User: My target is a bacterial DUF5615 domain-containing protein, or possibly one domain of it, and my binder is a nanobody.

Target: MKIKLYLNENLSDDIAKRLRADGIDAVSSHETGMDTRDDHTQMQFAVSRERAIVSINKKDFIRIHLEYLKNGREHWGVILSNDIDHSVIYRRLLRLVGMLQADDIKNQLRRLHDFRR

Starting nanobody: QVQLVESGGGVVQPGRSLRLSCAASGSTENIVTMGWYRQAPGKQRELVASITRVGPLTNYADSVKGRFTISRDNSKNTMYLQMNSLKPEDTAVYYCYAQYLTEDDSDDLDVDRYWGQGTQVTVSS

Here is the predicted structure of the unmutated complex.
Amino acid sequence: MKIKLYLNENLSDDIAKRLRADGIDAVSSHETGMDTRDDHTQMQFAVSRERAIVSINKKDFIRIHLEYLKNGREHWGVILSNDIDHSVIYRRLLRLVGMLQADDIKNQLRRLHDFRR
Amino acid sequence: QVQLVESGGGVVQPGRSLRLSCAASGSTENIVTMGWYRQAPGKQRELVASITRVGPLTNYADSVKGRFTISRDNSKNTMYLQMNSLKPEDTAVYYCYAQYLTEDDSDDLDVDRYWGQGTQVTVSS
Repeated sequence: MKIKLYLNENLSDDIAKRLRADGIDAVSSHETGMDTRDDHTQMQFAVSRERAIVSINKKDFIRIHLEYLKNGREHWGVILSNDIDHSVIYRRLLRLVGMLQADDIKNQLRRLHDFRR
Repeated sequence: QVQLVESGGGVVQPGRSLRLSCAASGSTENIVTMGWYRQAPGKQRELVASITRVGPLTNYADSVKGRFTISRDNSKNTMYLQMNSLKPEDTAVYYCYAQYLTEDDSDDLDVDRYWGQGTQVTVSS
């Protein structure tokens, strides 16, 4: 099963649009009207849609991930990036989705830095 | 700061069992998930199983569900993979991994995974 992506509000919806042009199931918080909601609410939405959440807000989403694990709450993946050029984020996301299936990232946290090649 | 040592690999006939172990040492208090990947020659590394160090979650690749069981002993900082009903398709180098995470305000903790050296599992008649 392919990874489905949900991009947090700090990421341009242009990334999601470009990924969709490449055949990847990606949406942004801006496109879903969630961009004004807090991080827990956005996480809950991504989980309800079976999507991995993508964010540059590493501290908050590390905390959310740990909370989910401690409470036995499942999620479809947390993907973290440094605040870098959005074209680089796009290319790393494309590489990540090309290398992994949904089960590879379920309940896991991954960093886009690991997909820089 | 974290070292992982795998053991328990070997050569077995189809239908037999092996138990892999992965012992973690060093600064292990921030390990949040451990698991196993495997890599067969000419293939990409693939997830086999994972287990959270805190909380009850396990995850398995579809190809091993019902045959493999992951478990942990936190008092020994050791993770186990019980591999039953082994098939030739399970032949690979098995790598344990540990994900290390902290909550802090610094950007200098970007290291997220440690890997073991790998242990060979060969299933052949």

Where do they meet?

Expert: The modelled site spans a target helix around L66 and L69, the loop after it, and a stretch from D103 to D114 that includes a strand. Every structure and binding outcome here is computed, not measured. Numbering runs sequentially along each chain, without an antibody scheme.

User: Would D112E make the nanobody bind any differently?

Expert: Yes, it is predicted to bind more weakly. In CDR3, D112 rests against target R111, near the like-charged D114. Glutamate only grazes R111, and binder E103 loses target L66. Since the charge is unchanged, the extra length may be the problem. The starting design remains the current lead.

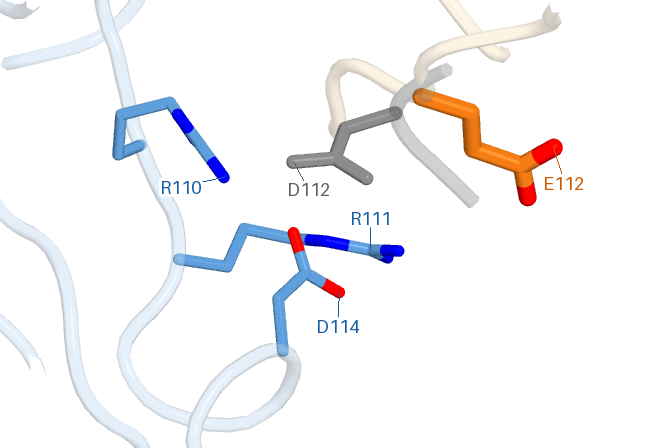
D112E near target R110, R111 and D114, with the old side chain gray, the new one orange and target residues blue. In every panel, a dashed line is a polar contact in that particular model; the text counts only contacts that most of the models share.

User: Which way does binding move with S50Q/T52I/V54F/R113E?

Expert: Sharply downward, in the prediction. In CDR2, T52 and V54 sit against target L69 and K70, and S50 skims Q108. CDR3's R113 hydrogen-bonds to target Q108 and lies against R110. The variant cannot be placed reliably, so no single mutation can be blamed.

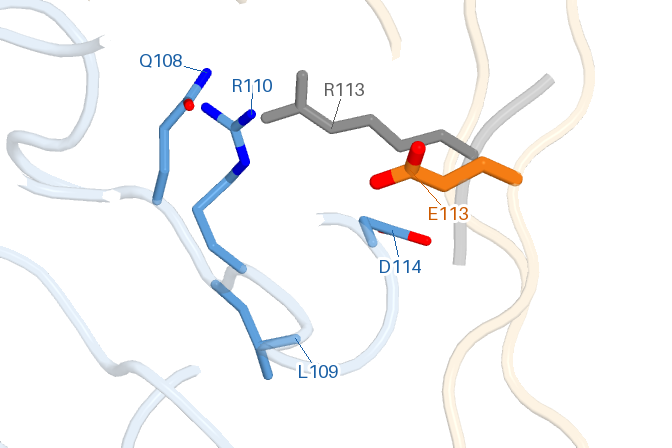
R113E with target Q108, L109, R110 and D114.

User: What happens if I introduce N59I?

Expert: Predicted binding decreases. CDR2's N59 hydrogen-bonds to the backbone of target D103. Isoleucine's side chain cannot, and leans on target N107 instead. Binder L109 gains target K59, but binder L47, L101 and E103 lose packing contacts. The missing hydrogen bond is a plausible cause.

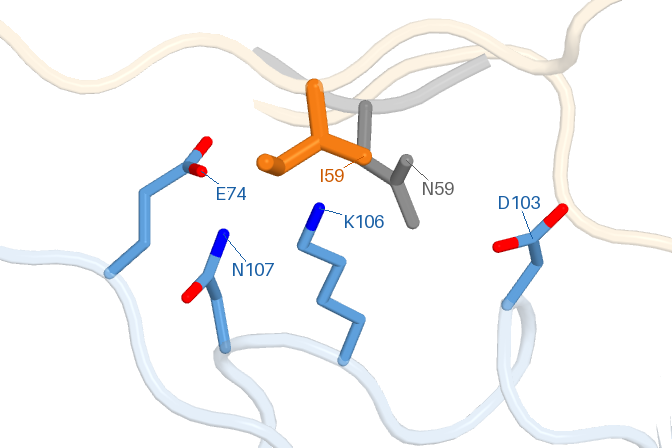
N59I with target E74, D103, K106 and N107.

User: Would L57F change binding?

Expert: Yes, predicted binding is stronger, and this becomes the current lead. CDR2's L57 touches target G72, E74 and N107. Phenylalanine keeps these and adds L69 and R73, suggesting that a broad ring better covers the junction of helix and loop. The pose shifts, and binder N59 gains hydrogen bonds to target Q108 and the K106 backbone. Binder D62 moves away from the like-charged target D103, while binder L47 and L101 give up contacts.

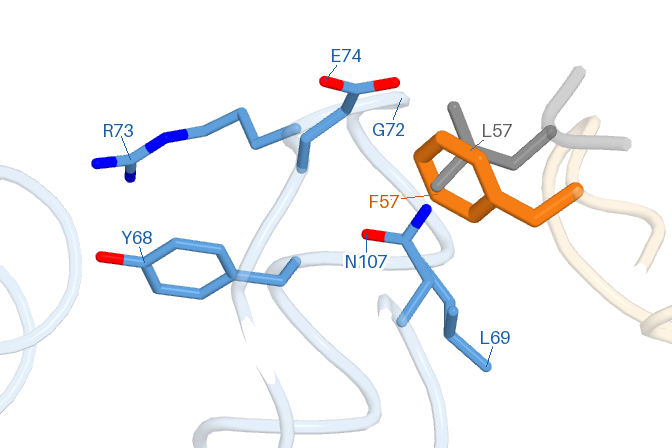
L57F with target L69, G72, R73, E74 and N107.

User: In which direction does G55Y/D107N/D110Y/D112F take binding?

Expert: Far downward in the prediction, with no dependable pose. In the current lead, binder G55 and D107 hardly touch the target, but CDR3's D110 forms salt bridges with target K58 and R111, and its D112 also pairs with R111. Neutral rings cannot replace those bridges, a likely cost, though not one tested separately.

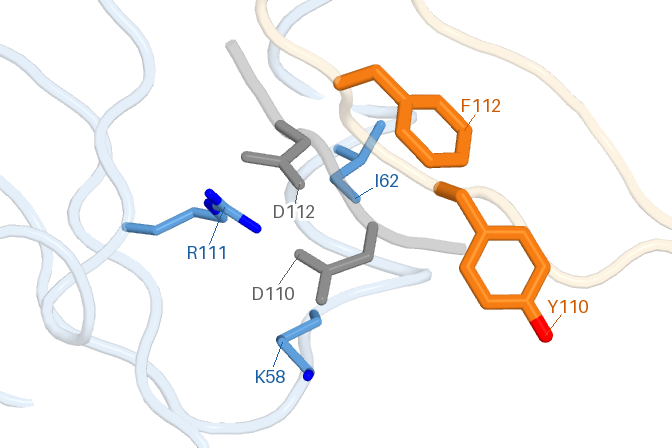
D110Y/D112F with target K58, I62 and R111.

User: Suppose I make T33A/F57H. What happens?

Expert: Predicted binding falls steeply, and the placement is uncertain. CDR1's T33 only brushes target Q108, whereas binder F57 spreads across target L69 and the adjoining loop. Smaller, more polar histidine may cover this poorly, but the two mutations' effects cannot be separated.

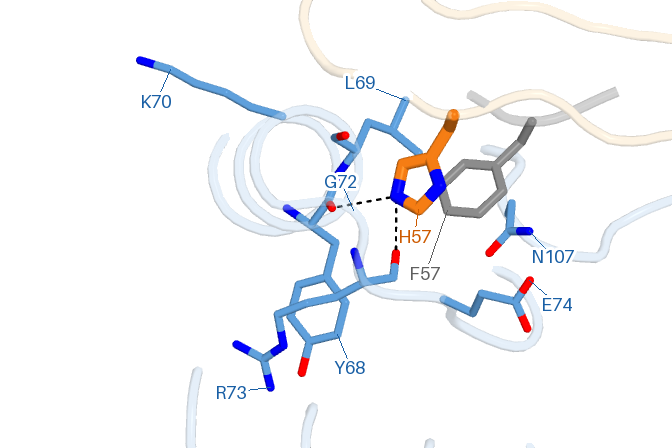
F57H with target L69, G72, R73, E74 and N107.

User: Would V111D/D112Q bind differently from the current lead?

Expert: Yes, much more weakly, as modelled. CDR3's V111 lies against target L109 and R111 and makes a backbone hydrogen bond to R111. Aspartate loses these contacts and sits near the negative target D114. Binder Q112 still touches and hydrogen-bonds to target R111, but without a salt bridge. The pose shifts, and CDR3 loses contacts along the target helix. Lost packing and poorer charge matching probably combine.

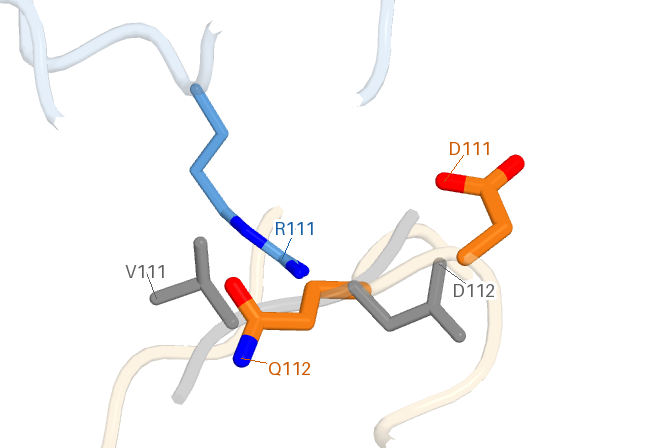
V111D/D112Q beside target R111, with the old binder superimposed on the new pose.

User: What is the direction of change for N59D?

Expert: Steeply downward in the prediction, with no trustworthy pose. Binder N59 hydrogen-bonds to target Q108 and the backbones of D103 and K106. Aspartate is similar in shape, but its side chain cannot donate hydrogen bonds, and its charge probably sits badly near target D103 and D104.

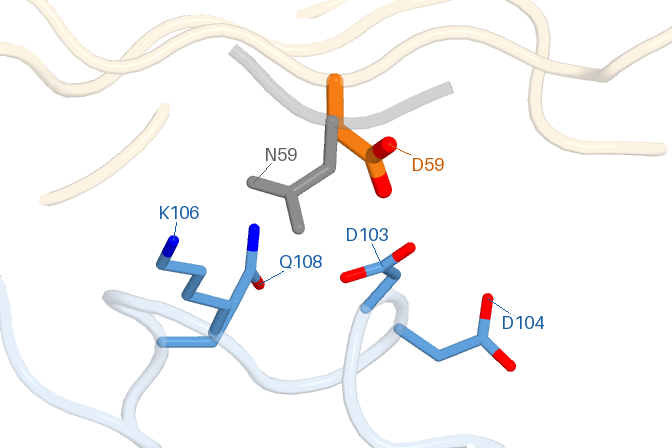
N59D with target D103, D104, K106 and Q108.

User: What happens to binding with N30S/R113Y?

Expert: It is predicted to increase, and both mutations join the current lead. CDR1 position 30 has no stable target contact before or after. Binder R113 pairs with target D114 but lies near the positive R110. Tyrosine removes both interactions and rests against target R111, while binder D110 loses its bridge to that arginine. The contacts point toward the tyrosine, without isolating it.

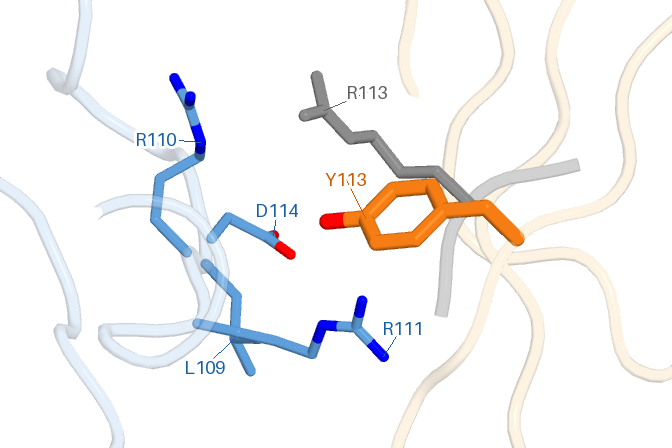
R113Y with target L109, R110, R111 and D114.

User: Would V32L/V54I/N59Y/V111T make a difference?

Expert: Yes, computed binding is far weaker. Binder positions 32 and 54 keep their partners. Y59 touches target D103 and hydrogen-bonds to D104, but loses the asparagine's bonds to the backbone and Q108. Binder T111 keeps target L109 and gains I62, but loses R111, including the backbone hydrogen bond. Either loss could matter.

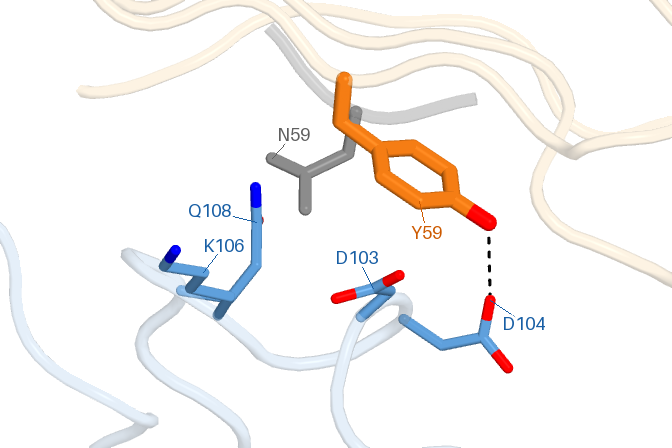
N59Y with target D103, D104, K106 and Q108.

User: Which way does G55V send binding?

Expert: A long way down, by prediction. CDR2's G55 scarcely reaches target L69. Valine contacts L69 and G72, but binder V54 loses target L69 and K70, and binder P56 loses G72. New hydrogen bonds from binder Y37 and S50 do not compensate. With these neighbours, the added side chain seems to unseat the loop.

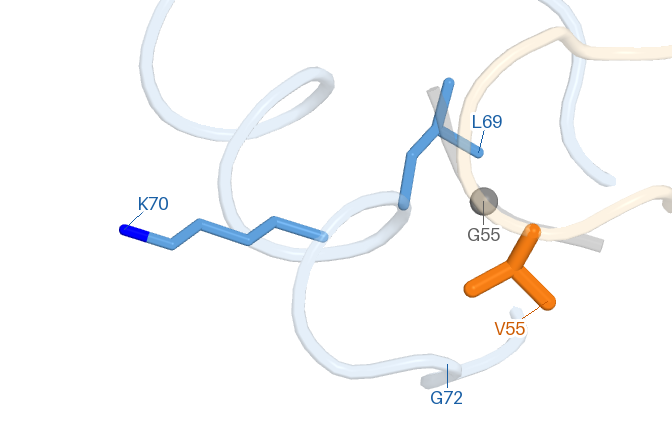
G55V with target L69, K70 and G72.

User: If I introduce P56V/Q99F, what follows?

Expert: Predicted binding drops greatly. In CDR3, Q99 hydrogen-bonds to the backbone of target L109, whereas phenylalanine only presses against L109 and R111. In CDR2, position 56 loses target G72, and binder V54, F57 and N59 also shed contacts. Losing the glutamine's bond, proline's rigidity or both could explain it.

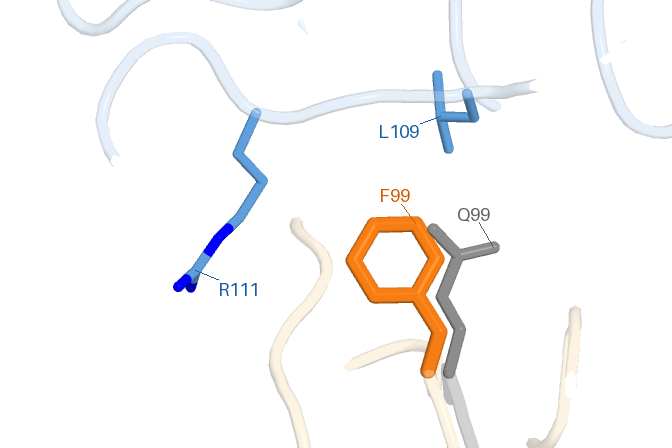
Q99F with target L109 and R111.

User: Would D107G alter binding?

Expert: Yes, it strengthens in the prediction, so the current lead takes this mutation. Neither residue at this CDR3 position holds a target contact, so there is no direct explanation. Elsewhere, binder S50 gains a hydrogen bond to target Q108, and binder V111 reaches target I62. Glycine may let the loop settle differently.

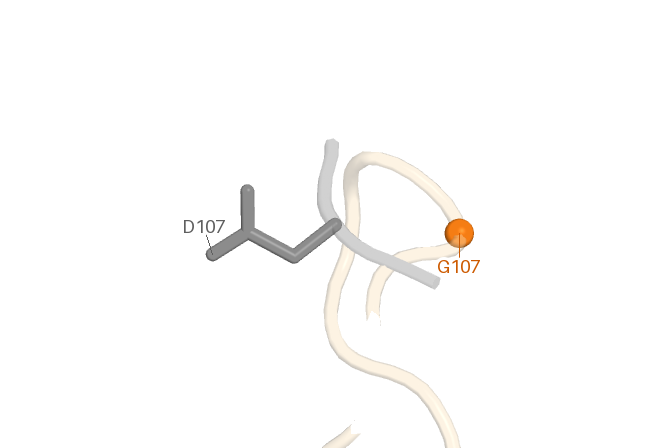
D107G, with no target residue near enough to draw.

User: Where does binding go with V32I/V54Y/G55V/L101Y?

Expert: Upward, as predicted, and all four enter the current lead. Binder I32 keeps target L66, and binder Y54 keeps L69 and K70. V55 touches target G72 and forms a backbone-to-backbone hydrogen bond with L69. In CDR3, Y101 covers target I62 as well as L66, and binder L109 gains target R63. Binder S50 and P56 lose contacts.

G55V alone is very costly in the earlier background, but here position 54 stays on the helix. Its effect appears to depend on its surroundings, and no single mutation earns the credit.

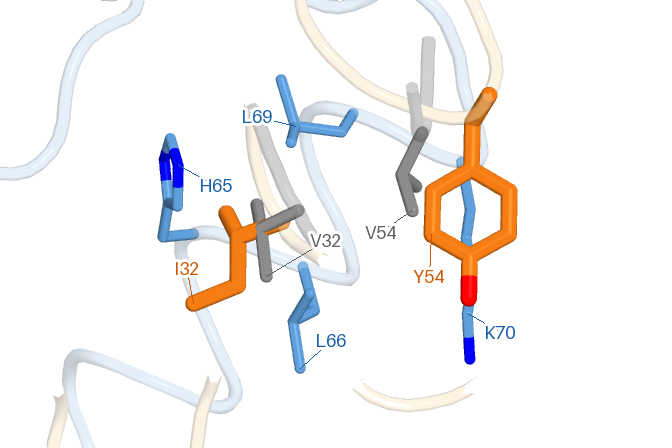
V32I/V54Y with target H65, L66, L69 and K70.

User: What happens if I make L109I?

Expert: Predicted binding stays about level, and the current lead is unchanged. Both side chains at this CDR3 position lie against target K59, I62 and R63, so this patch seems to accept either hydrophobic shape. Binder N59 adds a hydrogen bond to the target D104 backbone, without evident benefit.

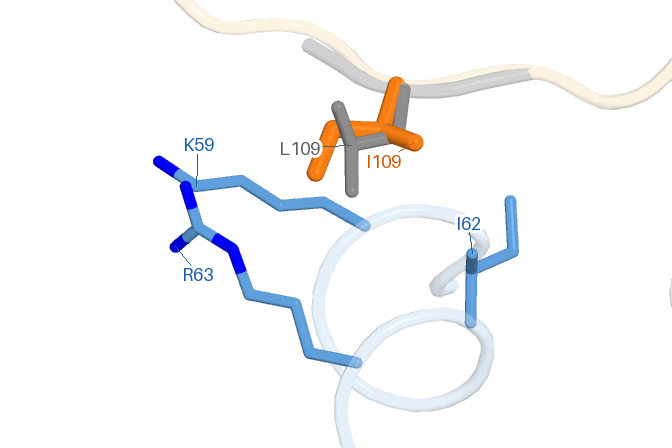
Binder L109I with target K59, I62 and R63.

User: Would N59Q bind any differently?

Expert: No, essentially the same in the prediction, so N59 stays. Glutamine keeps the hydrogen bond to the target D103 backbone and adds one to D104's, touching Q108 without bonding to it. Binder V55 loses its backbone bond, and F57 loses target G72. Compared with isoleucine, aspartate and tyrosine, this suggests that a neutral amide is what suits the position.

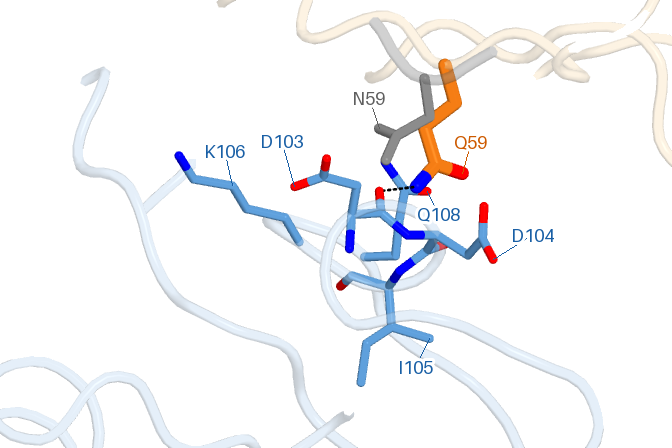
N59Q with target D103, D104, K106 and Q108.

User: Which direction does binding take with S50Q?

Expert: Neither, by prediction, and the current lead keeps serine. The longer glutamine makes fuller contact with target Q108, and binder T33 gains a hydrogen bond there, but binder V55 loses its bond to target L69. These changes may cancel.

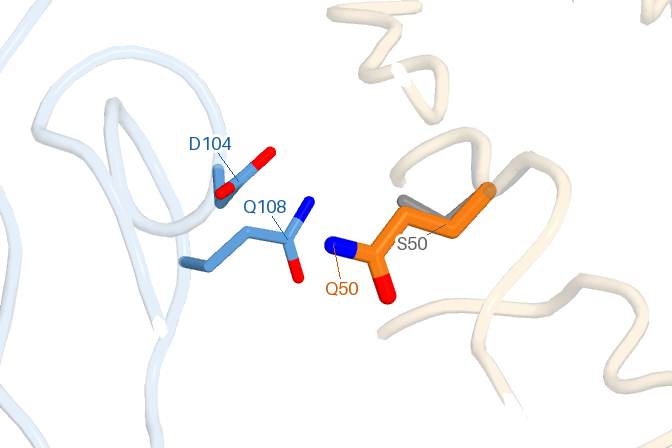
S50Q with target D104 and Q108.

User: Which design is best overall?

Expert: The one carrying N30S/V32I/V54Y/G55V/L57F/L101Y/D107G/R113Y. It is predicted to bind far better than the start, with a confidently modelled interface.

Its sequence: QVQLVESGGGVVQPGRSLRLSCAASGSTESIITMGWYRQAPGKQRELVASITRYVPFTNYADSVKGRFTISRDNSKNTMYLQMNSLKPEDTAVYYCYAQYYTEDDSGDLDVDYYWGQGTQVTVSS

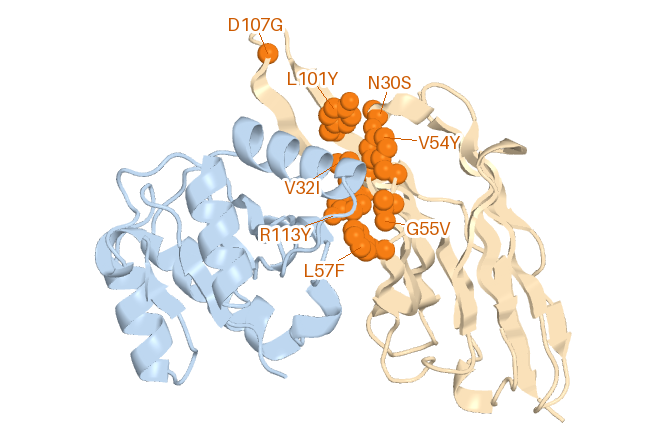
The final complex, with the target pale blue, the binder pale orange and side chains that differ from the start as orange spheres.

User: What does this target want from a binder?

Expert: The predictions favor hydrophobic and aromatic side chains along the target helix from K59 to K70, supplied by binder I32, Y54, Y101 and leucine or isoleucine at 109, with F57 covering the adjoining loop. They favor neutral amides facing the target backbone: asparagine or glutamine at binder 59, and probably Q99. Around target K58 and R111, they favor binder D110 and D112 for salt bridges and V111 and Y113 for packing, though much of that evidence comes from combined mutations. Glycine is preferred to aspartate at binder 107.

They disfavor isoleucine or aspartate at binder 59, glutamate at 112, and valine at 55 without accompanying changes. Combinations that remove the binder's salt-bridging aspartates, F57, V111 or the amides at 59 and 99 are also predicted to bind much more weakly.